Fitting a minibinder to a bacterial deaminase

This site on bacterial 2-iminobutanoate/2-iminopropanoate deaminase poses a problem of mixed chemistry. It consists largely of β-strands and loops, with hydrophobic side chains lying among charged ones. Covering the former releases water favorably, whereas stripping water from the latter has a cost.

The target sequence is: MELKELVSEEASPALGPYCHGRKYGNMIITSGQIPLTKDGEYVYEVKAATTLVLNNLLSIVKAGGGCKESVARVDVFINSLDDFAAINEAYAEFFGGHKPARVCVQVEALPSDVPLEASMIAFADD

The starting binder, which has 64 residues and presents four strands to the site, is: GKERIPIKEWVNLKINGKSRLYLIVTISDYDEDTNTVDQFFTFFYIEDGALKIFFEGSIQEDLS

This is the structural model for those sequences.
């Protein structure tokens, strides 16, 4: 079995050489996203950073044919456990009544000391 | 060292305009020495009172 690389023009049409998800059948797997705006600026305020990451992820999911309610799993990698409550608040606001399976792990390092990185597994219509 | 993180959760997913309940079973192995994670997953749905496999696979990610 082989994962098909998904190139999303909508997720990163102007900003960088690497914005990708991968699609296997109707399953969409994003690469990790950090709180980077389309203008290339990092966001460090924790709630705003979380919302930005989730919006970037959802844009990739949508480019693959998915939607918020077809997001099955979110992996969240955090810089500090001190940020956990704020991240959870923004996360809950983003998803509303939808509840993907979630892993949240504190990791050794993240690029540019950003507060979080996350990825999604979602499904497109087949 | 490696840290093993198991997940077993029920999730409603909307696919093809239809909402169904899925069981998501995963194991994530985080290796702090390499800052990598290996994920092993099986997604099930319920049909006629039995679990049926919807998807399964594995993924490796470098978090650098």
């Amino acid at each position: 079995m082989e994962l098909k690389e998904l190139v999303s023009e909508e997720a990163s049409p102007a900003l960088g050489p690497y914005c990708h998800g991968r699609k296997y059948g109707n399953m969409i797997i994003t690469s990790g996203q950090i709180p980077l705006t389309k203008d290339g600026e990092y966001v460090y305020e924790v709630k705003a950073a979380t919302t930005l990451v989730l919006n970037n992820l959802l844009s990739i999911v949508k480019a693959g044919g998915g939607c918020k309610e077809s997001v099955a799993r979110v992996d969240v990698f955090i810089n500090s456990l001190d940020d956990f409550a704020a991240i959870n608040e923004a996360y809950a606001e983003f998803f509303g009544g939808h509840k993907p399976a979630r892993v949240c792990v504190q990791v050794e390092a993240l690029p540019s000391d950003v507060p979080l990185e996350a990825s999604m597994i979602a499904f497109a219509d087949d | 060292g490696k840290e093993r993180i198991p997940i077993k959760e029920w999730v409603n997913l909307k696919i093809n305009g239809k909402s169904r309940l899925y069981l998501i079973v995963t194991i994530s192995d985080y290796d702090e020495d390499t800052n990598t994670v290996d994920q092993f997953f099986t997604f099930f749905y319920i049909e006629d009172g039995a679990l049926k496999i919807f998807f399964e696979g594995s993924i490796q990610e470098d978090l650098s």

All structures here are predictions, and the outcomes are computed from their interfaces, not measured. Each design is made from the template, meaning the best design so far, and compared with it. Changes are always in the binder and are dropped unless I say they carry forward.

1. With tyrosine in place of Asn16 and leucine in place of Gln39, the design is predicted to bind more weakly. In the template, loop residue Asn16 hydrogen-bonds to target Asp125 and Asp126, and Gln39 on strand 3 to target Asp75. Leucine cannot replace that side-chain bond, but the new pose is uncertain and either change could be responsible.

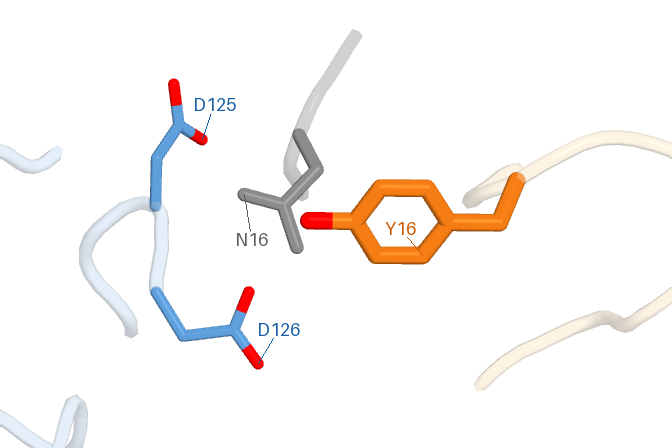
Tyrosine (orange) in place of Asn16 (gray), overlaid on the template's pose, with target Asp125 and Asp126 in blue. Dashes in these pictures mark polar contacts in a single prediction; only those that persist from model to model count as bonds in the text.

2. Asparagine in place of Ile15, with glutamate in place of Leu63, is computed to be unfavorable. Ile15 on strand 1 rests against target Phe123, and loop residue Leu63 covers target Phe77 and Val107. No reliable pose emerges; polar side chains probably suit these hydrophobic patches poorly.

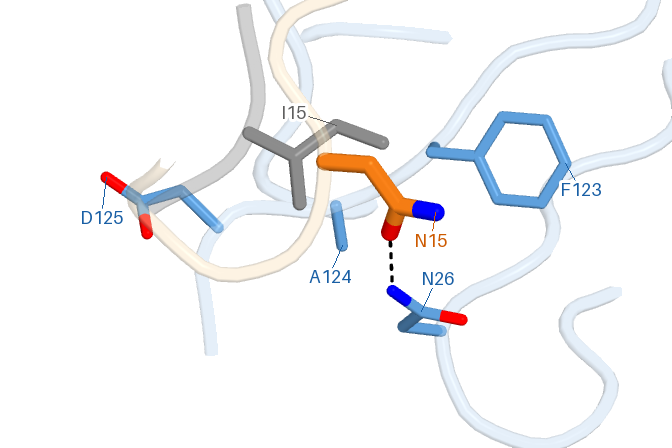
Asparagine in place of Ile15, with target Asn26, Phe123, Ala124 and Asp125.

3. For serine in place of Glu9 and histidine in place of Tyr30, the predicted effect is negative. Glu9 on strand 1 touches target Ala101. Tyr30 on strand 2 lies across target Val105 and Val107 and hydrogen-bonds to the Glu108 backbone. The shorter replacements may not reach these partners, though their placement is unresolved.

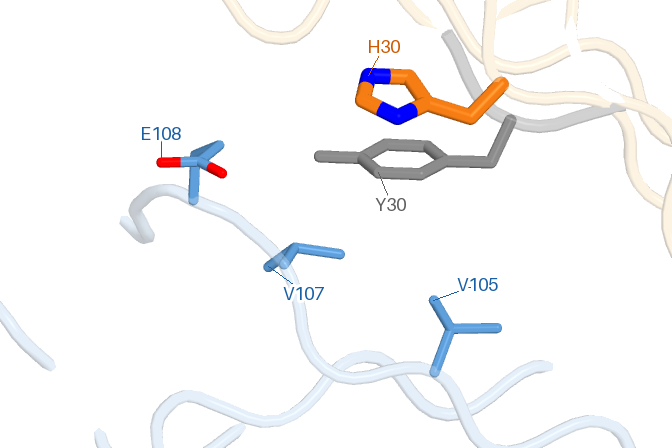
Histidine in place of Tyr30, overlaid on the template's pose, with target Val105, Val107 and Glu108.

4. Proline in place of Phe43, with valine in place of Leu63, is predicted to destabilize the complex. Phe43 on strand 3 meets target Ala72, Ile121 and Phe123. Proline removes both the aromatic ring and a backbone NH, while valine shortens the reach toward target Phe77. Without a dependable pose, both explanations stay open.

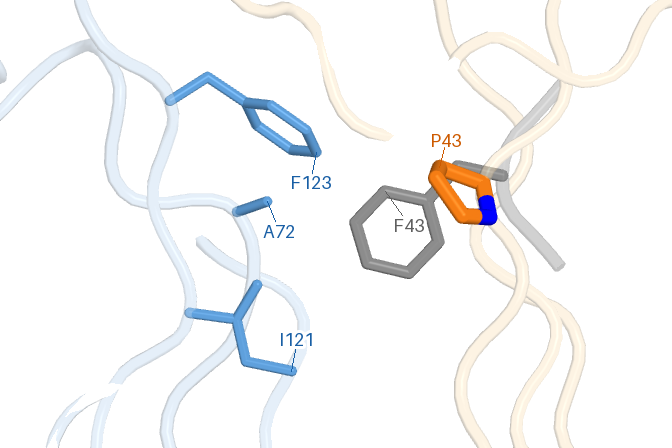
Proline in place of Phe43, with target Ala72, Ile121 and Phe123.

5. The design with tyrosine in place of Glu32 and proline in place of Ile59 is expected to be a weaker binder. Loop residue Glu32 sits near the like charge of target Glu108, and Ile59 contacts target Ile29. Proline may disrupt strand 4 enough to outweigh any relief of repulsion, but the model is too uncertain to tell.

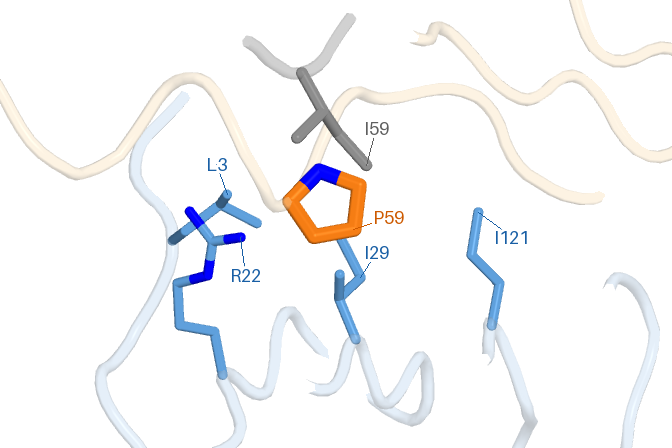
Proline in place of Ile59, overlaid on the template's pose, with target Ile29 and Ile121.

6. Lysine in place of Gln39, with tyrosine in place of Phe40, is computed to be favorable. On strand 3, the hydrogen bond to target Asp75 becomes a salt bridge, and Lys39 also hydrogen-bonds to target Ser119. Position 40 has no persistent target contact before or after, so charge pairing is a plausible explanation, although the changes are not tested separately. Both carry forward.

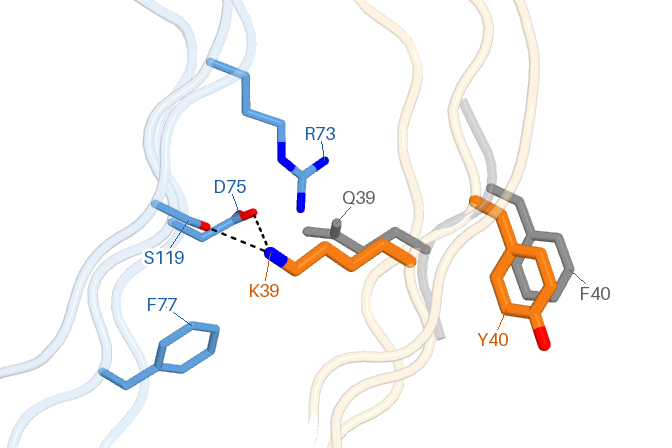
Lysine in place of Gln39 and tyrosine in place of Phe40, with target Arg73, Asp75, Phe77 and Ser119.

7. With proline in place of Ile15 and lysine in place of Glu32, the predicted effect is negative. Lysine could complement target Glu108, but proline may distort strand 1 where Ile15 meets target Phe123. The binder cannot be placed reliably, and the value of the charge reversal alone remains unknown.

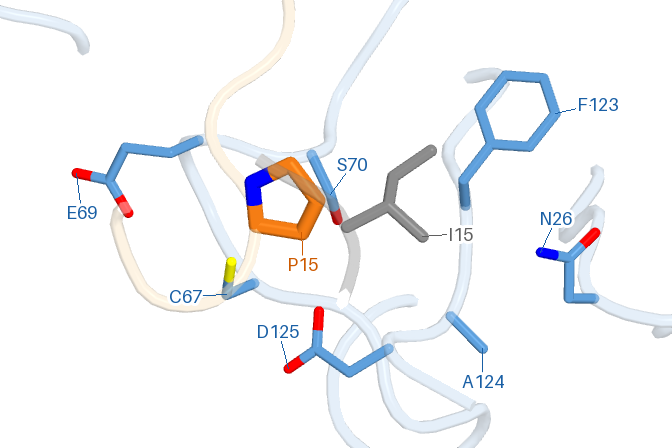
Proline in place of Ile15, with target Glu69, Phe123 and Asp125.

8. Asparagine in place of Leu13, with glutamine in place of Ile27, is predicted to destabilize the complex severely. Leu13 on strand 1 nestles against target Ser70, Ala72 and Phe123, whereas Ile27 on strand 2 only grazes target Arg73. No convincing pose results. Polar replacements could cost hydrophobic contact, the binder's own stability, or both.

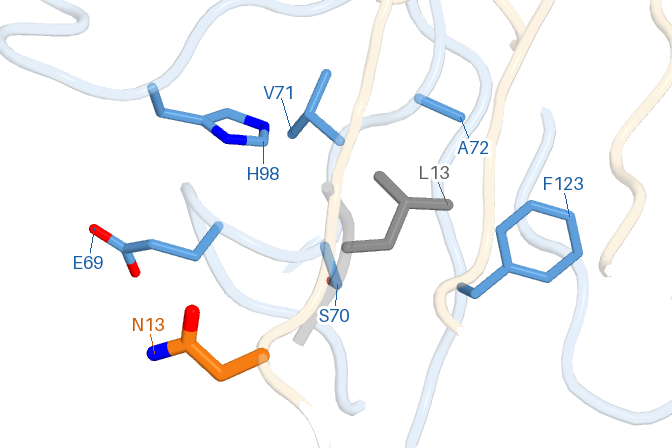
Asparagine in place of Leu13, overlaid on the template's pose, with target Ser70, Ala72 and Phe123.

9. With valine in place of Ile5 and tryptophan in place of Ile59, the design is predicted to bind more weakly. Ile5 on strand 1 lies by target Val105, and Ile59 by target Ile29. Both positions stay hydrophobic, which suggests that size or shape matters, although the new contacts are uncertain.

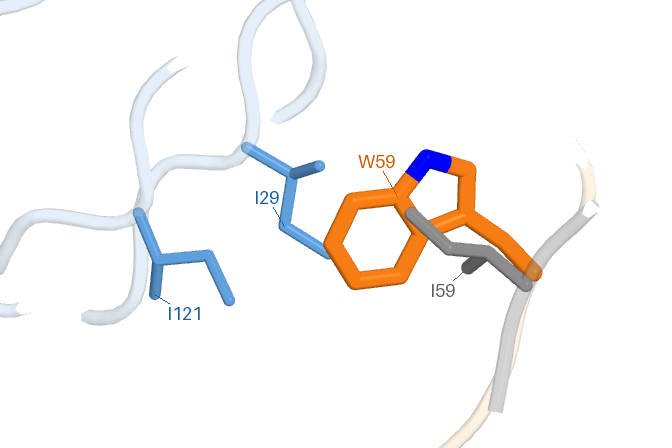
Tryptophan in place of Ile59, with target Ile29 and Ile121.

10. Leucine in place of Ile7, with isoleucine in place of Ser28, is predicted to stabilize the complex. Position 7 on strand 1 shifts from target Val103 to Ala101. Position 28 on strand 2 trades a hydrogen bond to target Arg73 for packing against Asp75 and Val103. Elsewhere, Lys39 gains contact with target Phe77, and Asn16 loses its bond to the target Asp126 backbone. Better nonpolar coverage may explain the pair's gain, and both enter the template.

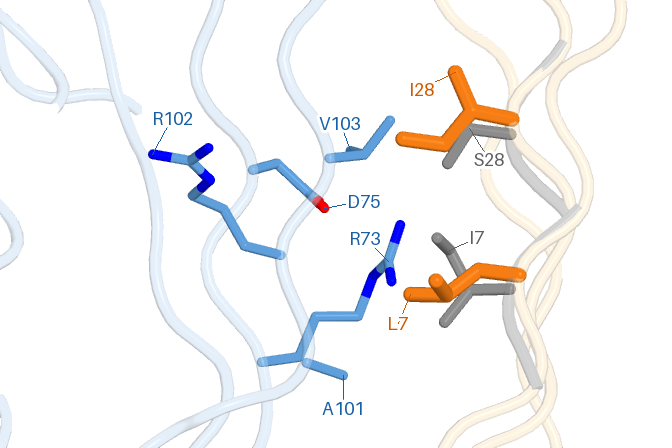
Isoleucine in place of Ser28 and leucine in place of Ile7, with target Arg73, Asp75, Ala101 and Val103.

11. The design with leucine in place of Tyr30 and histidine in place of Phe43 is expected to be a much weaker binder. Leucine cannot reproduce tyrosine's hydrogen bond to the target Glu108 backbone, and histidine is a more polar partner for target Ile121 and Phe123. Either could matter, and no trustworthy pose distinguishes them.

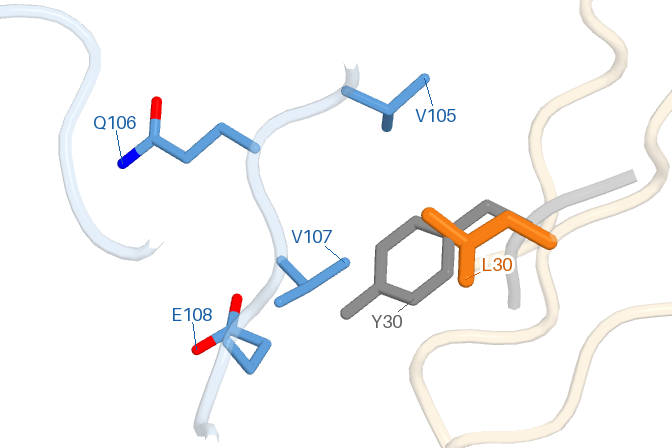
Leucine in place of Tyr30, with target Val105, Val107 and Glu108.

12. Tyrosine in place of Asn16, with methionine in place of Tyr30, is computed to be strongly unfavorable. Asn16 holds target Asp125 through a backbone hydrogen bond, and Tyr30 covers target Val105 and Val107; the new arrangement is unresolved. Every replacement of Tyr30 so far accompanies a loss, hinting that its ring and hydroxyl matter, but none comes alone.

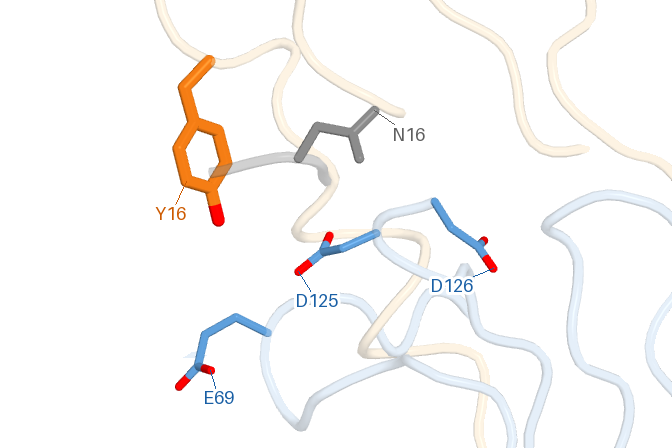
Tyrosine in place of Asn16, overlaid on the template's pose, with target Glu69, Asp125 and Asp126.

13. For isoleucine in place of Leu13, the predicted effect is about neutral. Both isomers contact target Ser70, Ala72 and Phe123, so this patch seems to tolerate different branching at the same hydrophobic bulk. The template keeps leucine.

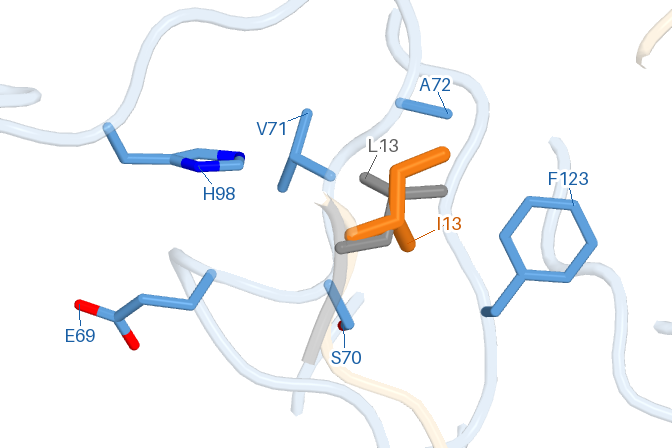
Isoleucine in place of Leu13, with target Ser70, Ala72 and Phe123.

14. With phenylalanine in place of Leu7 and methionine in place of Glu9, the design is predicted to bind far more weakly. Both positions still touch target Ala101. Binder Ile24 gains contact with target Ala72, while Ile28 loses target Asp75. These small shifts do not explain so large a loss.

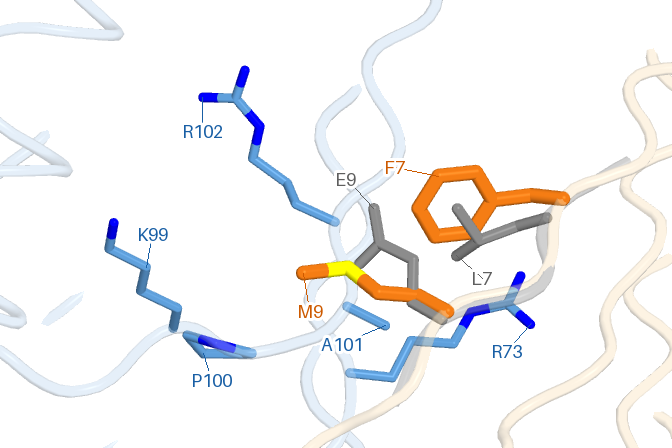
Phenylalanine in place of Leu7 and methionine in place of Glu9, with target Arg73, Lys99, Ala101 and Arg102.

15. The design with isoleucine in place of Leu13 and glutamate in place of Phe55 is expected to be a stronger binder. Ile13 keeps target Ser70 and Ala72 but loses Phe123. On strand 4, Phe55 touches target Met1, Tyr24 and Met27, whereas Glu55 touches Met27 and Phe123. Since isoleucine alone is neutral in design 13, glutamate probably supplies the gain, though the contacts do not show why. Both carry forward.

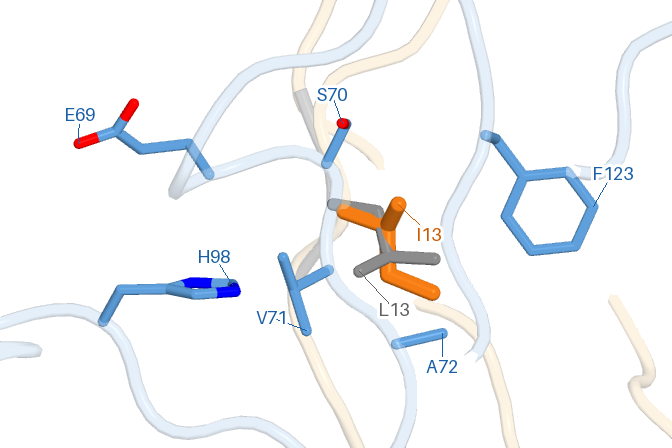
Isoleucine in place of Leu13, with target Glu69, Ser70, Ala72 and Phe123.

16. For leucine in place of Glu9 and tyrosine in place of Phe41, the predicted effect is strongly negative. Glu9 borders target Ala101, and Phe41 on strand 3 presses against target Met27 and Ile121, where burying a hydroxyl could be costly. The pose is unreliable, however, and replacing Glu9 also accompanies the losses in designs 3 and 14.

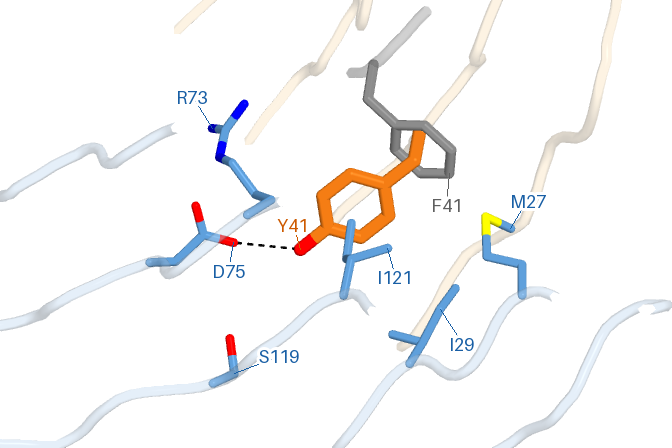
Tyrosine in place of Phe41, with target Met27, Ile29 and Ile121.

17. Glutamine in place of Phe41, with tyrosine in place of Phe54, is predicted to destabilize the complex greatly. Phe41 covers target Met27 and Ile121, and Phe54 on strand 4 meets target Phe123. Both changes add polarity against a hydrophobic surface, a plausible cause, though there is no firm pose to inspect.

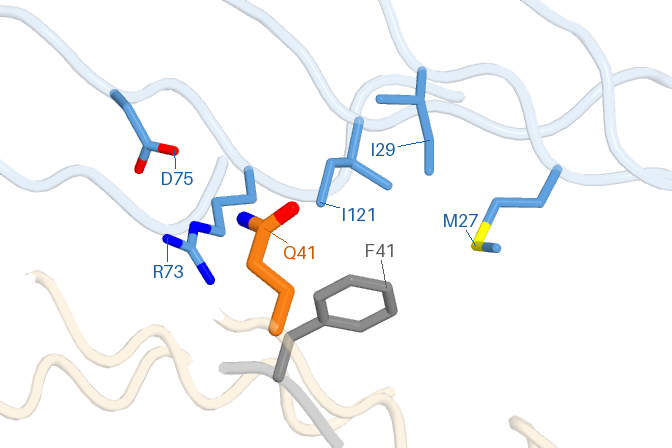
Glutamine in place of Phe41, overlaid on the template's pose, with target Met27, Ile29 and Ile121.

18. With aspartate in place of Ile24, the design is predicted to bind far more tightly. This strand 2 position keeps its contact with target Ala101 and adds a salt bridge to target Arg73. Meanwhile, target Phe123 regains binder Ile13 and loses binder Phe43. The change stands alone, so the gain belongs to it, probably because the arginine acquires a countercharge. It carries forward.

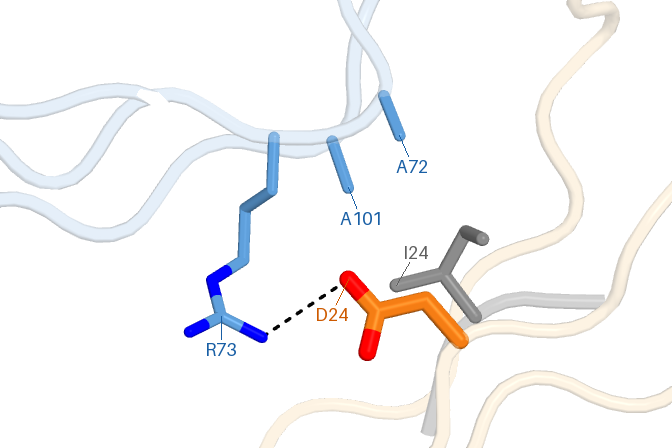
Aspartate in place of Ile24, with target Ala72, Arg73 and Ala101.

Design 18 is the best overall and is expected to be a much stronger binder than the starting design. It carries the new residues Leu7, Ile13, Asp24, Ile28, Lys39, Tyr40 and Glu55.

Its sequence is: GKERIPLKEWVNIKINGKSRLYLDVTIIDYDEDTNTVDKYFTFFYIEDGALKIFEEGSIQEDLS

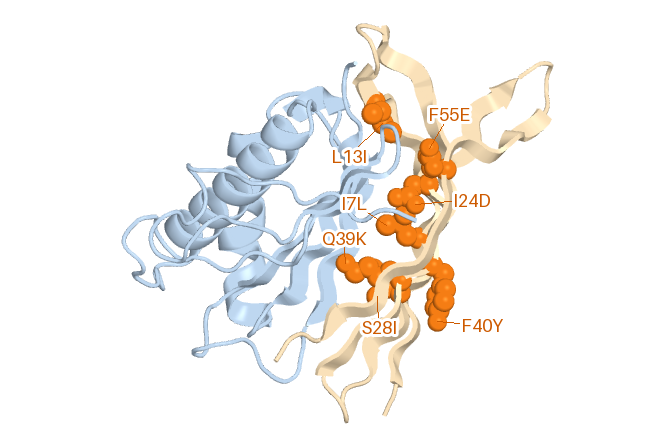
The final complex, with the target pale blue, the binder pale orange and side chains that differ from the start as orange spheres.

The predictions favor a binder that pairs the charges on the target's strands and covers the hydrophobic surface around them. The clearest preference is for aspartate at binder position 24, facing target Arg73, which also hydrogen-bonds to binder Thr26. Lysine at 39 likewise pairs with target Asp75, although its support comes from a double change. Glutamate appears preferable to phenylalanine at 55, for unclear reasons.

Around these charges, the models favor aliphatic side chains at binder positions 5, 7 and 28 against the target strand from Ala101 to Val105, and at 13 and 15 by target Phe123. Binder Ile59 and Leu63 extend the cover to target Ile29, Phe77 and Val107. Phenylalanines at 41, 43 and 54 suit the target patch of Met27, Ile121 and Phe123, while binder Tyr30 supplies both packing and a hydrogen bond.

The predictions disfavor proline in the strands, added polarity at those phenylalanines, and replacing binder Glu9, Asn16 or Tyr30. These warnings all rest on paired changes, so they are firmer as patterns than as verdicts on single residues.